# Tuning a minibinder against a Fur family peroxide stress regulator

The target was a peroxide stress response regulator from Anaerocolumna, a member of the Fur family of transcriptional regulators. The binder was a helical protein of 79 residues.

Target sequence: MHELELKQLSSAGIRCSQQRLFILSYLNEHMNEHLTVDDIYQDLKGIYPALVVATVYNTMNLFKEKGFVTAIEYPGEELRYDRRIEVHEHFKCEECGKIYDLPMESEKLKQAEYNGFLIKERFILLKGICPACRKEPKRQELSGN

Starting binder: SPVREEALRDARQLEEFYEENVKPNPDDPKLRKTFRAWAEINIALFLTNEEYLKEAFPDKKEREEFKKEMREFFKKTLN

The two are predicted to dock like this:
């Protein structure tokens, strides 16, 4: 039953539609994933054959504007979306490419105001080497070692 | 209205998917799962969302007739 999604759309002032229900329901079932528009489209076209990718793009833009998702925007990379909208950090491993969710550690960075500035959004993007890749250092073999 | 046309098109598309894919292949669990997931979205939209229904079908008699037709379709196809 999709009563949650109906309520979420109505409370945000979004006119309900079949496409918006499909996409929001999908996002609510994939809250721990960092999804591109193509990821969403490929999964949903198998259960909603009338879906076109342009609809997914337009819907994700609407949902971002309405606060249902946040965008994960690493320079030079395809935009990804996070259904978890609470404040947290994203870490990308430069070796395996996996994106991890990390809890926000700094109480100063969690504040809604700082010296009279009202903070409406935060984007904290981390890069490095994840614990799995640190245990299995990948590539010295091209150097012969 | 655009919302009326949208509702009628969406209902027709689901009905056509059933008749063309699901009904001829009664033992295909993937088609049944696809149809059920799609039907559940339409049930939520067409049978439980009065604001949407009033926008699509401002006339109460037409609105209730649409709901009755959709209930009959879902009763036949999901059971």
């Amino acid at each position: 039953m999709h009563e949650l999604e109906l309520k979420q759309l109505s409370s945000a002032g979004i006119r309900c539609s079949q496409q918006r229900l499909f996409i929001l329901s999908y996002l609510n079932e994939h809250m721990n994933e960092h999804l591109t528009v193509d990821d969403i489209y490929q999964d949903l076209k198998g259960i909603y054959p009338a879906l076109v990718v342009a609809t997914v793009y337009n819907t994700m833009n609407l949902f971002k504007e309405k606060g249902f998702v946040t965008a994960i925007e690493y320079p030079g990379e395809e935009l990804r979306y996070d259904r978890r909208i609470e404040v947290h950090e994203h870490f990308k491993c430069e070796e395996c490419g996996k994106i991890y969710d990390l809890p926000m550690e700094s109480e100063k960075l969690k504040q809604a105001e700082y010296n009279g500035f009202l903070i409406k959004e935060r984007f904290i993007l981390l890069k490095g080497i994840c614990p799995a890749c640190r245990k299995e250092p990948k590539r010295q073999e091209l150097s012969g070692n | 209205s655009p919302v009326r046309e949208e509702a009628l098109r969406d209902a027709r598309q689901l009905e056509e998917f059933y008749e063309e894919n699901v009904k001829p292949n009664p033992d295909d669990p993937k088609l049944r799962k696809t149809f059920r997931a799609w039907a559940e979205i339409n049930i939520a939209l067409f049978l439980t969302n009065e604001e949407y229904l009033k926008e699509a079908f401002p006339d109460k008699k037409e609105r209730e007739e649409f709901k009755k037709e959709m209930r009959e379709f879902f009763k036949k196809t999901l059971n």

The site lay near the target's N-terminus, taking in H2, L6, the R15–S17 loop, the helical residues Q18, L21 and F22, and the I47–P49 stretch. The binder lay against it mainly through helix 2, with helix 1 alongside.

All structures were computer models, and all effects on binding were predicted from them, not measured. Each step applied a few changes to the parent, the best design up to that point, and was compared with it.

## Step 1: I41N/E55Q

The binder's I41, in helix 2, packed against the target's H2, Q18, L21 and F22, while E55 in helix 3 grazed the target's R15. The predicted effect was negative, and the parent stayed.

N41 hydrogen-bonded to the backbone of the target's Q18 but lost H2, and the binder's L45 lost the target's L21. Q55 still grazed R15. A polar amide was probably a poor substitute for isoleucine beside leucine and phenylalanine.

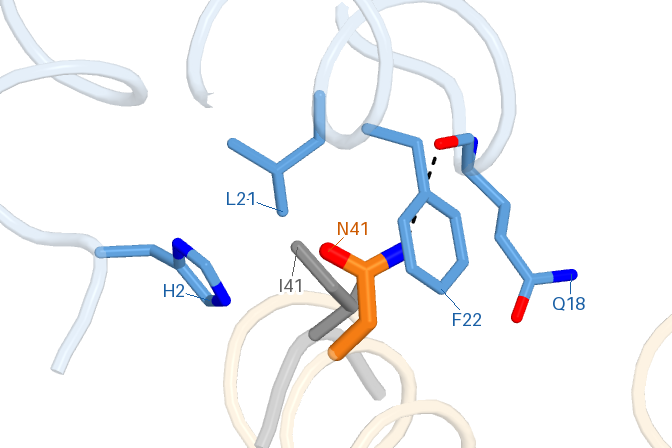
I41N beside the target's H2, Q18, L21 and F22, with the old side chain gray, the new one orange and target residues blue. Here and below, any dashes link polar atoms that lie close in one sampled model; only those that persist from model to model count as bonds in the text.

## Step 2: D10E/N49M

D10 in helix 1 packed against and hydrogen-bonded to the target's Q18, and the loop residue N49 rested on the target's L6. This pair had a strongly negative predicted effect and was discarded.

E10 hydrogen-bonded to the target's Y48 instead, and M49 added contact with the target's C16. The binder's W38 also lost its bond to Q18, so the longer acid may have disturbed the polar arrangement there.

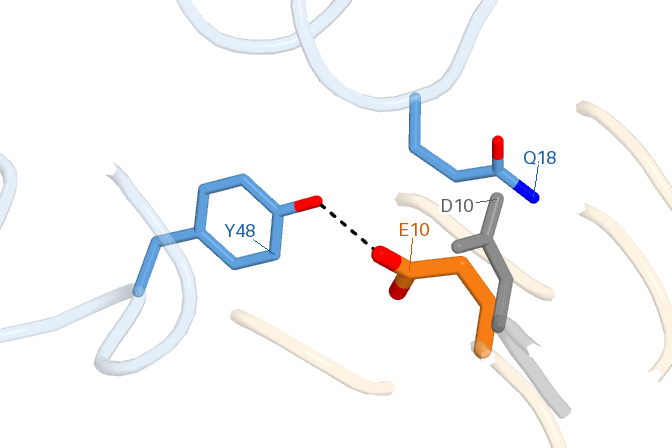
D10E with the target's Q18 and Y48.

## Step 3: E40Q/I41Y

In helix 2, E40 brushed the target's H2, and I41 lay among the target's H2, Q18, L21 and F22. The prediction was negative, so neither change was kept.

Q40 remained peripheral. Y41 reached the target's S25 but gave up Q18, and the binder's N49 lost the target's L6. The ring may have been too bulky for a space that isoleucine fitted.

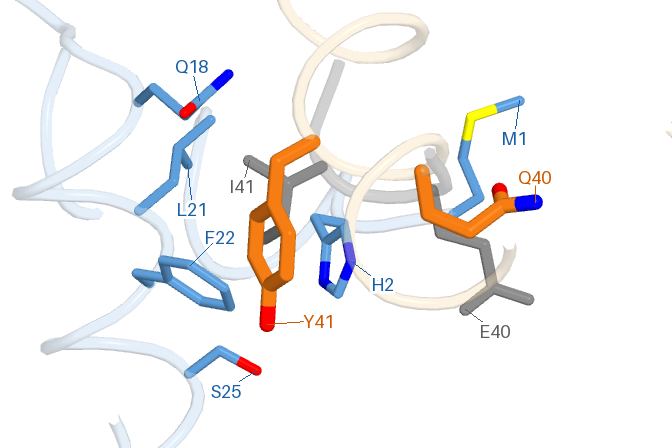
I41Y and E40Q near the target's M1, H2, Q18, L21 and F22.

## Step 4: E40K/L45I/E51Y

L45 in helix 2 covered the target's C16, S17, Q18 and L21. E40 and helix 3's E51 only skimmed the target's H2 and S10, respectively. Together the changes had a negative predicted effect and were dropped.

I45 kept the same partners, K40 stayed marginal and Y51 found no stable contact. The binder's N49 again lost the target's L6, but the contacts did not single out a cause.

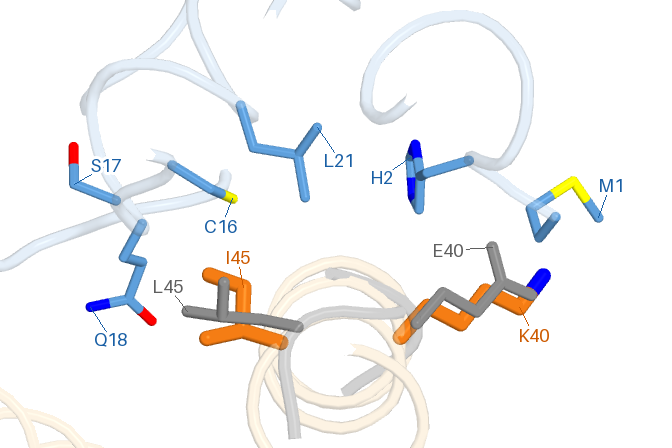
L45I and E40K with the target's H2, C16, S17, Q18 and L21.

## Step 5: D10N/F17P/N42F

D10 and helix 2's N42 both hydrogen-bonded to the target's Q18, while F17 in helix 1 lay against the target's P49. The predicted effect was severely negative, leaving the parent in place.

The variant could not be placed reliably on the target. Proline could have broken helix 1, and phenylalanine could not supply N42's hydrogen bond, but these explanations could not be separated.

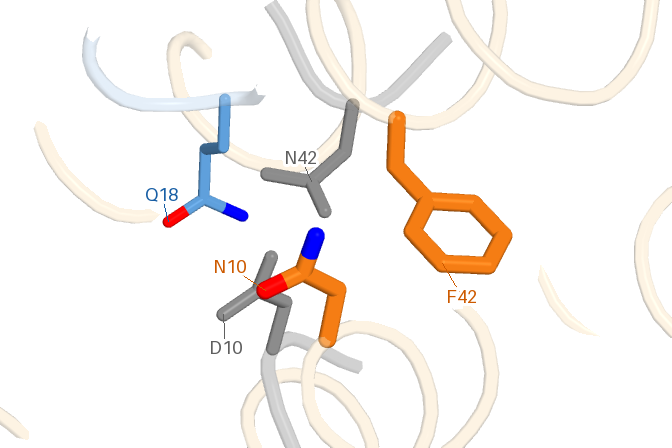
D10N and N42F around the target's Q18.

## Step 6: D10I/E40K

This step replaced D10, a hydrogen-bond partner of the target's Q18, and E40, at the fringe near the target's H2. A large negative effect was predicted, and the variant was set aside.

No dependable binding arrangement emerged. K40 had been compatible with a bound model in step 4, which cast suspicion on the branched, nonpolar isoleucine beside the target's glutamine.

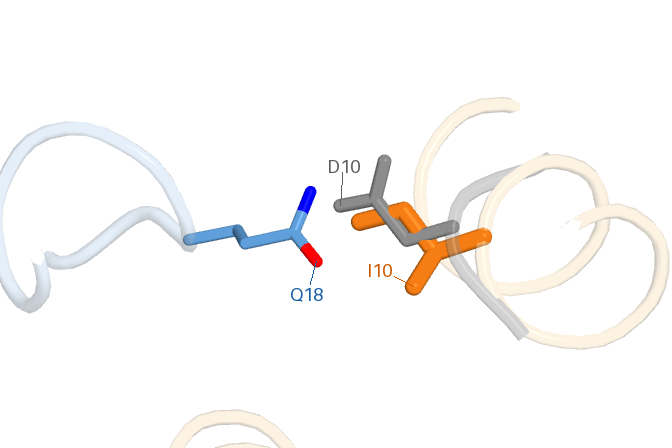
D10I next to the target's Q18.

## Step 7: E51I/E55D

These helix 3 glutamates made glancing contact with the target, E51 at S10 and E55 at R15. The predicted effect was neutral, and the parent was retained.

Neither new residue held a lasting contact. The old contacts had apparently contributed little.

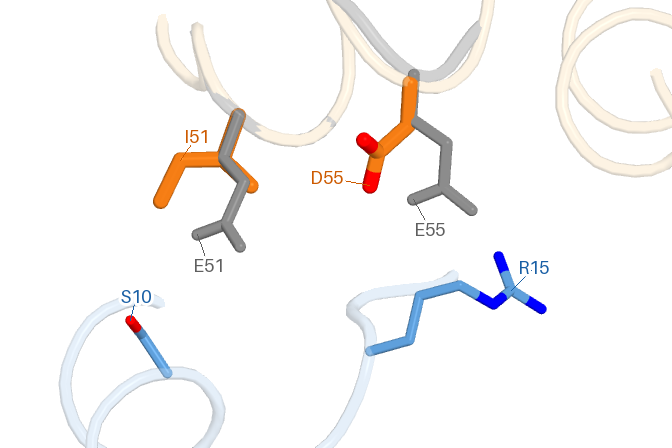
E55D and E51I near the target's S10 and R15.

## Step 8: A44Q/L45D/Y52F

A44 in helix 2 sat against the target's H2, L45 spanned the target's C16, S17, Q18 and L21, and Y52 in helix 3 brushed the target's R15 and C16. The predicted effect was strongly negative, and none was adopted.

The model gave no trustworthy placement. Burying aspartate's charge where leucine had packed was the likeliest problem, although the other changes could have contributed.

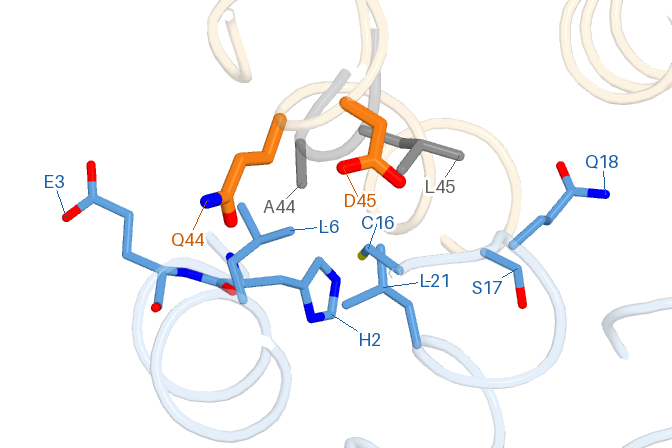
L45D and A44Q laid onto the parent's pose, with the target's H2, L6, C16, S17, Q18 and L21.

## Step 9: F17W/N49S

F17 in helix 1 contacted the target's P49, and the binder's loop residue N49 contacted the target's L6. The predicted effect was positive, and this variant became the parent.

Both new residues kept those partners. In addition, the binder's T34 now packed on the target's P49, T48 packed on the target's L6, and E51 hydrogen-bonded to the target's S10. Tryptophan may have offered proline a broader face, and the smaller serine may have let its neighbors settle closer. Neither change was tested alone.

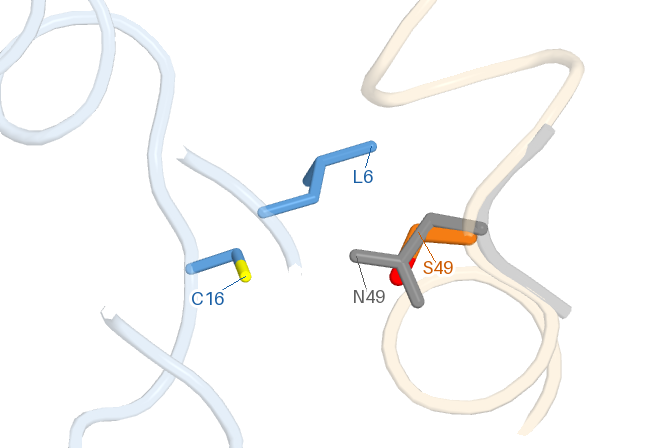
N49S with the target's L6 and C16.

## Step 10: W17I/A37H

W17 lay on the target's P49, while A37 in helix 2 just reached the target's F22. The prediction was sharply negative, so the parent stood.

H37 packed against F22, but I17 had no stable target contact. The binder's T34 lost P49, I41 lost its packing on the target's Q18, and W38 lost its bond to that glutamine. Removing the aromatic ring, crowding position 37, or both could have shifted helix 2.

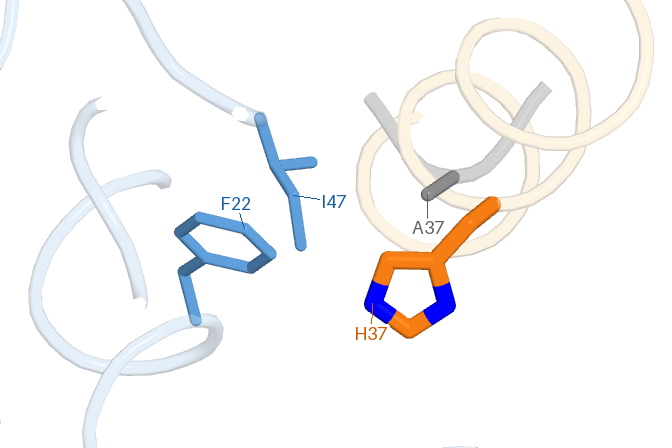
A37H beside the target's F22 and I47.

## Step 11: D10A/N42S/E55Q

In this parent, D10 packed on the target's Q18, N42 hydrogen-bonded to it, and E55 packed on the target's R15. The changes gave a negative predicted effect and were not carried forward.

A10 still touched Q18, but S42 scarcely reached it, and Q55 only grazed R15. The binder's L45 and T48 lost the target's L21 and L6, respectively. Serine was probably too short to preserve the hydrogen bond.

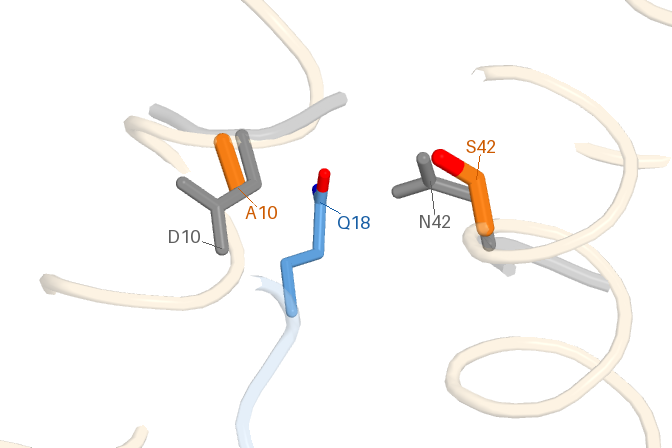
D10A and N42S around the target's Q18.

## Step 12: E6L/Y52N

E6 in helix 1 formed a salt bridge with the target's R15, and Y52 lightly touched the target's R15 and C16. The predicted effect came out negative, and the parent remained.

The binder's new L6 only brushed R15, N52 packed on C16, and T48 lost the target's L6. Losing the charge pair was a plausible cost, though losing the tyrosine ring might also have mattered.

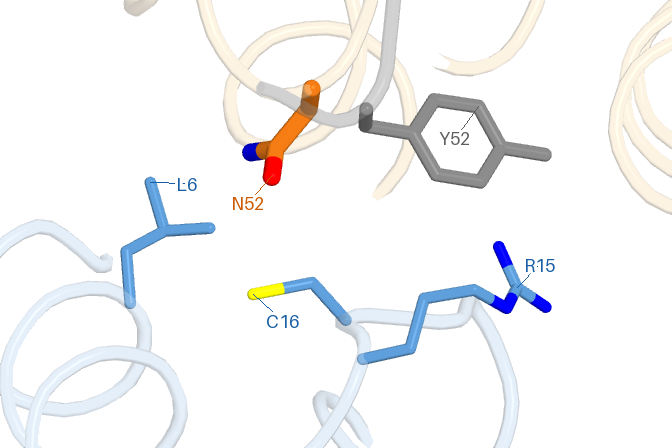
Y52N near the target's L6, R15 and C16.

## Step 13: N42E/Y52M

N42 hydrogen-bonded to the target's Q18, and Y52 sat at the edge of the target's R15 and C16. Here the predicted effect was negative, and both changes were dropped.

E42 still bonded to Q18, and M52 packed on C16. However, the binder's W38 lost its bond to Q18, T48 left the target's L6, and E51 lost its bond to the target's S10. Unlike an amide, a charged carboxylate cannot donate a hydrogen bond, which may have unsettled the group around Q18.

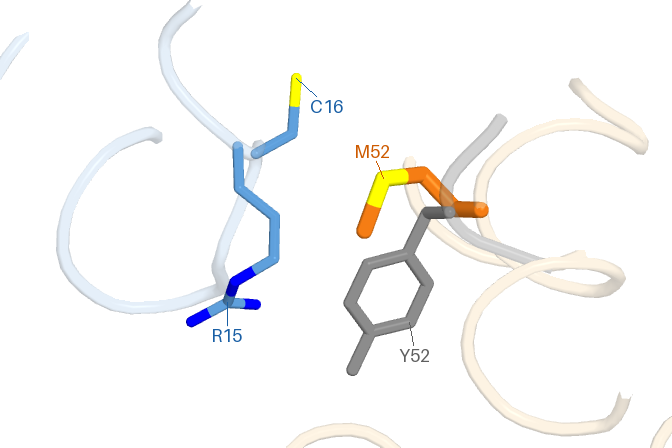
Y52M with the target's R15 and C16.

## Step 14: N42Q/T48G/M70R

N42 bonded to the target's Q18, T48 at the end of helix 2 packed on the target's L6, and M70 in helix 4 had no stable target contact. A positive effect was predicted, and all three changes passed into the new parent.

Q42 preserved the hydrogen bond, G48 only skimmed L6, and R70 stayed off the interface. Glutamine may have presented its amide at a better distance, or glycine may have eased the helix's end. The contacts alone did not explain the gain.

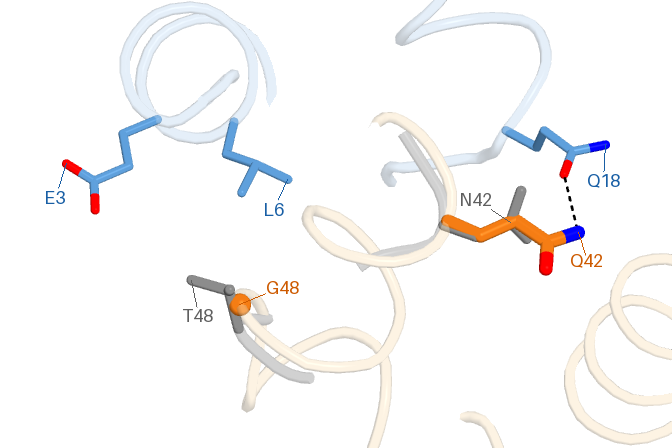
N42Q and T48G with the target's E3, L6 and Q18.

## Step 15: A44L/G48A/E55Y

A44 packed on the target's H2, G48 grazed the target's L6, and E55 lay against the target's R15. The predicted effect was negative, and the parent was kept.

L44 touched the target's H2, E3 and L6, Y55 stayed on R15, and A48 had no lasting contact. Farther along the site, the binder's T34 lost a hydrogen bond to the backbone of the target's G46. Extra bulk may have tilted helix 2, so that touching more residues brought no benefit.

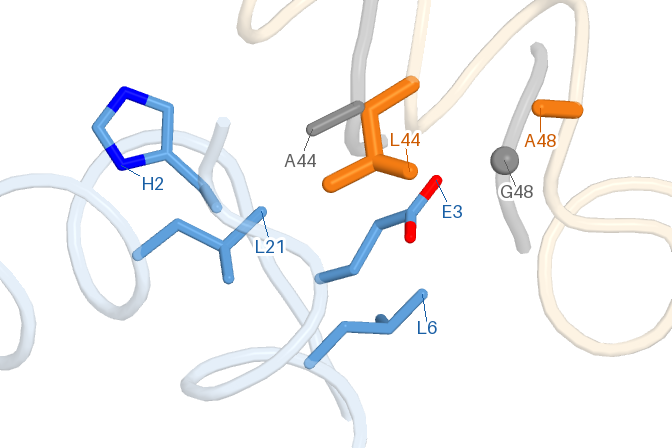
A44L and G48A near the target's H2, E3, L6 and L21.

## Step 16: Q13E/E51M

Q13 in helix 1 brushed the target's Y48 and A50, and E51 hydrogen-bonded to the target's S10. The predicted effect was negligible, so the parent stayed.

E13 grazed only A50, and M51 grazed S10 without bonding. That peripheral hydrogen bond appeared dispensable.

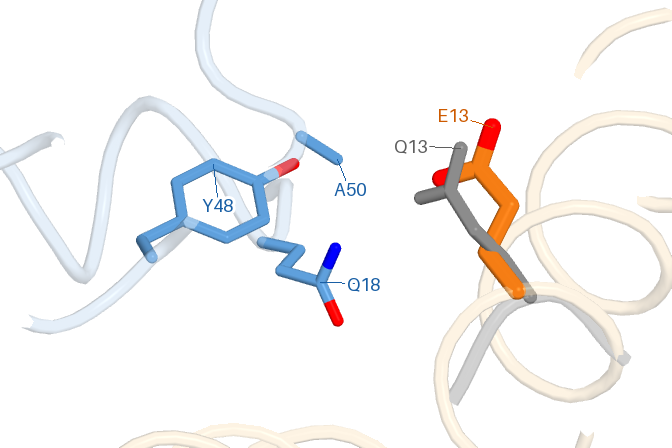
Q13E beside the target's Q18, Y48 and A50.

## Step 17: S1G/P29K/A37S

The binder's N-terminal S1 and helix 2's P29 had no stable target contacts, while A37 packed on the target's I47. The prediction was essentially neutral, and the changes were not adopted.

G1 and K29 remained off the interface, and S37 lightly touched the target's F22 instead of I47. Serine was probably small enough to be tolerated.

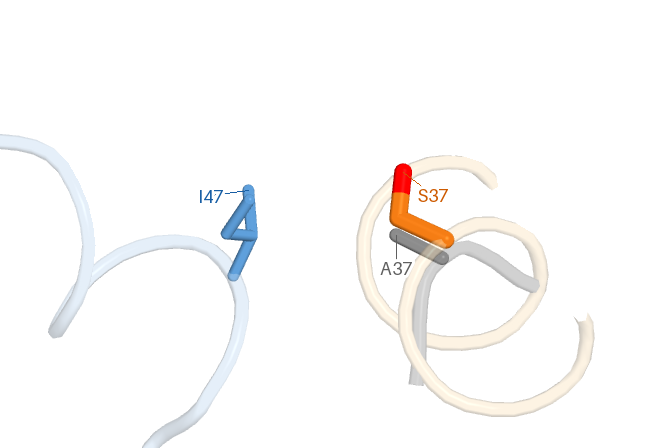
A37S with the target's I47.

## The resulting design

The best design came from step 14 and carried F17W/N42Q/T48G/N49S/M70R. Relative to the start, the predicted effect was strongly positive, and the interface was modelled with confidence.

Final binder: SPVREEALRDARQLEEWYEENVKPNPDDPKLRKTFRAWAEIQIALFLGSEEYLKEAFPDKKEREEFKKERREFFKKTLN

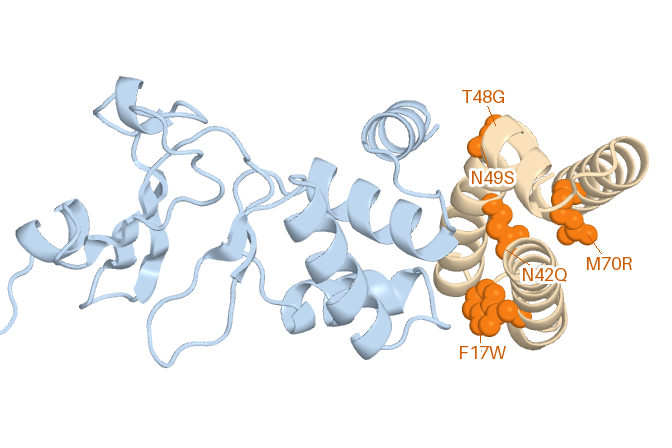
The final complex, with the target pale blue, the binder pale orange and side chains that differ from the start shown as orange spheres.

## What this target wants from a binder

Because changes always came in groups, preferences at individual positions were inferences.

The predictions favored a nonpolar face on helix 2, with I41 against the target's H2, Q18, L21 and F22, and L45 over the target's C16, S17, Q18 and L21. Beside them, the binder's W38 covered the target's F22 and Y48–A50. An aromatic residue at binder position 17, tryptophan in the best design, met the target's P49, while the binder's T34 bonded to the backbone of the target's G46.

The target's Q18 was the polar center, hydrogen-bonded by the binder's W38 and Q42 and flanked by D10. The predictions favored a neutral amide at position 42 and aspartate at position 10. They also favored small residues at binder positions 37, 44, 48 and 49, and keeping E6 and Y52, although E6's salt bridge was absent from the final model. Position 51 was permissive.

The changes to avoid, by these predictions, were polar or bulky replacements at binder position 41, a charge at 45, loss of the ring at 17, and anything that cost W38 its hydrogen bond to the target's Q18.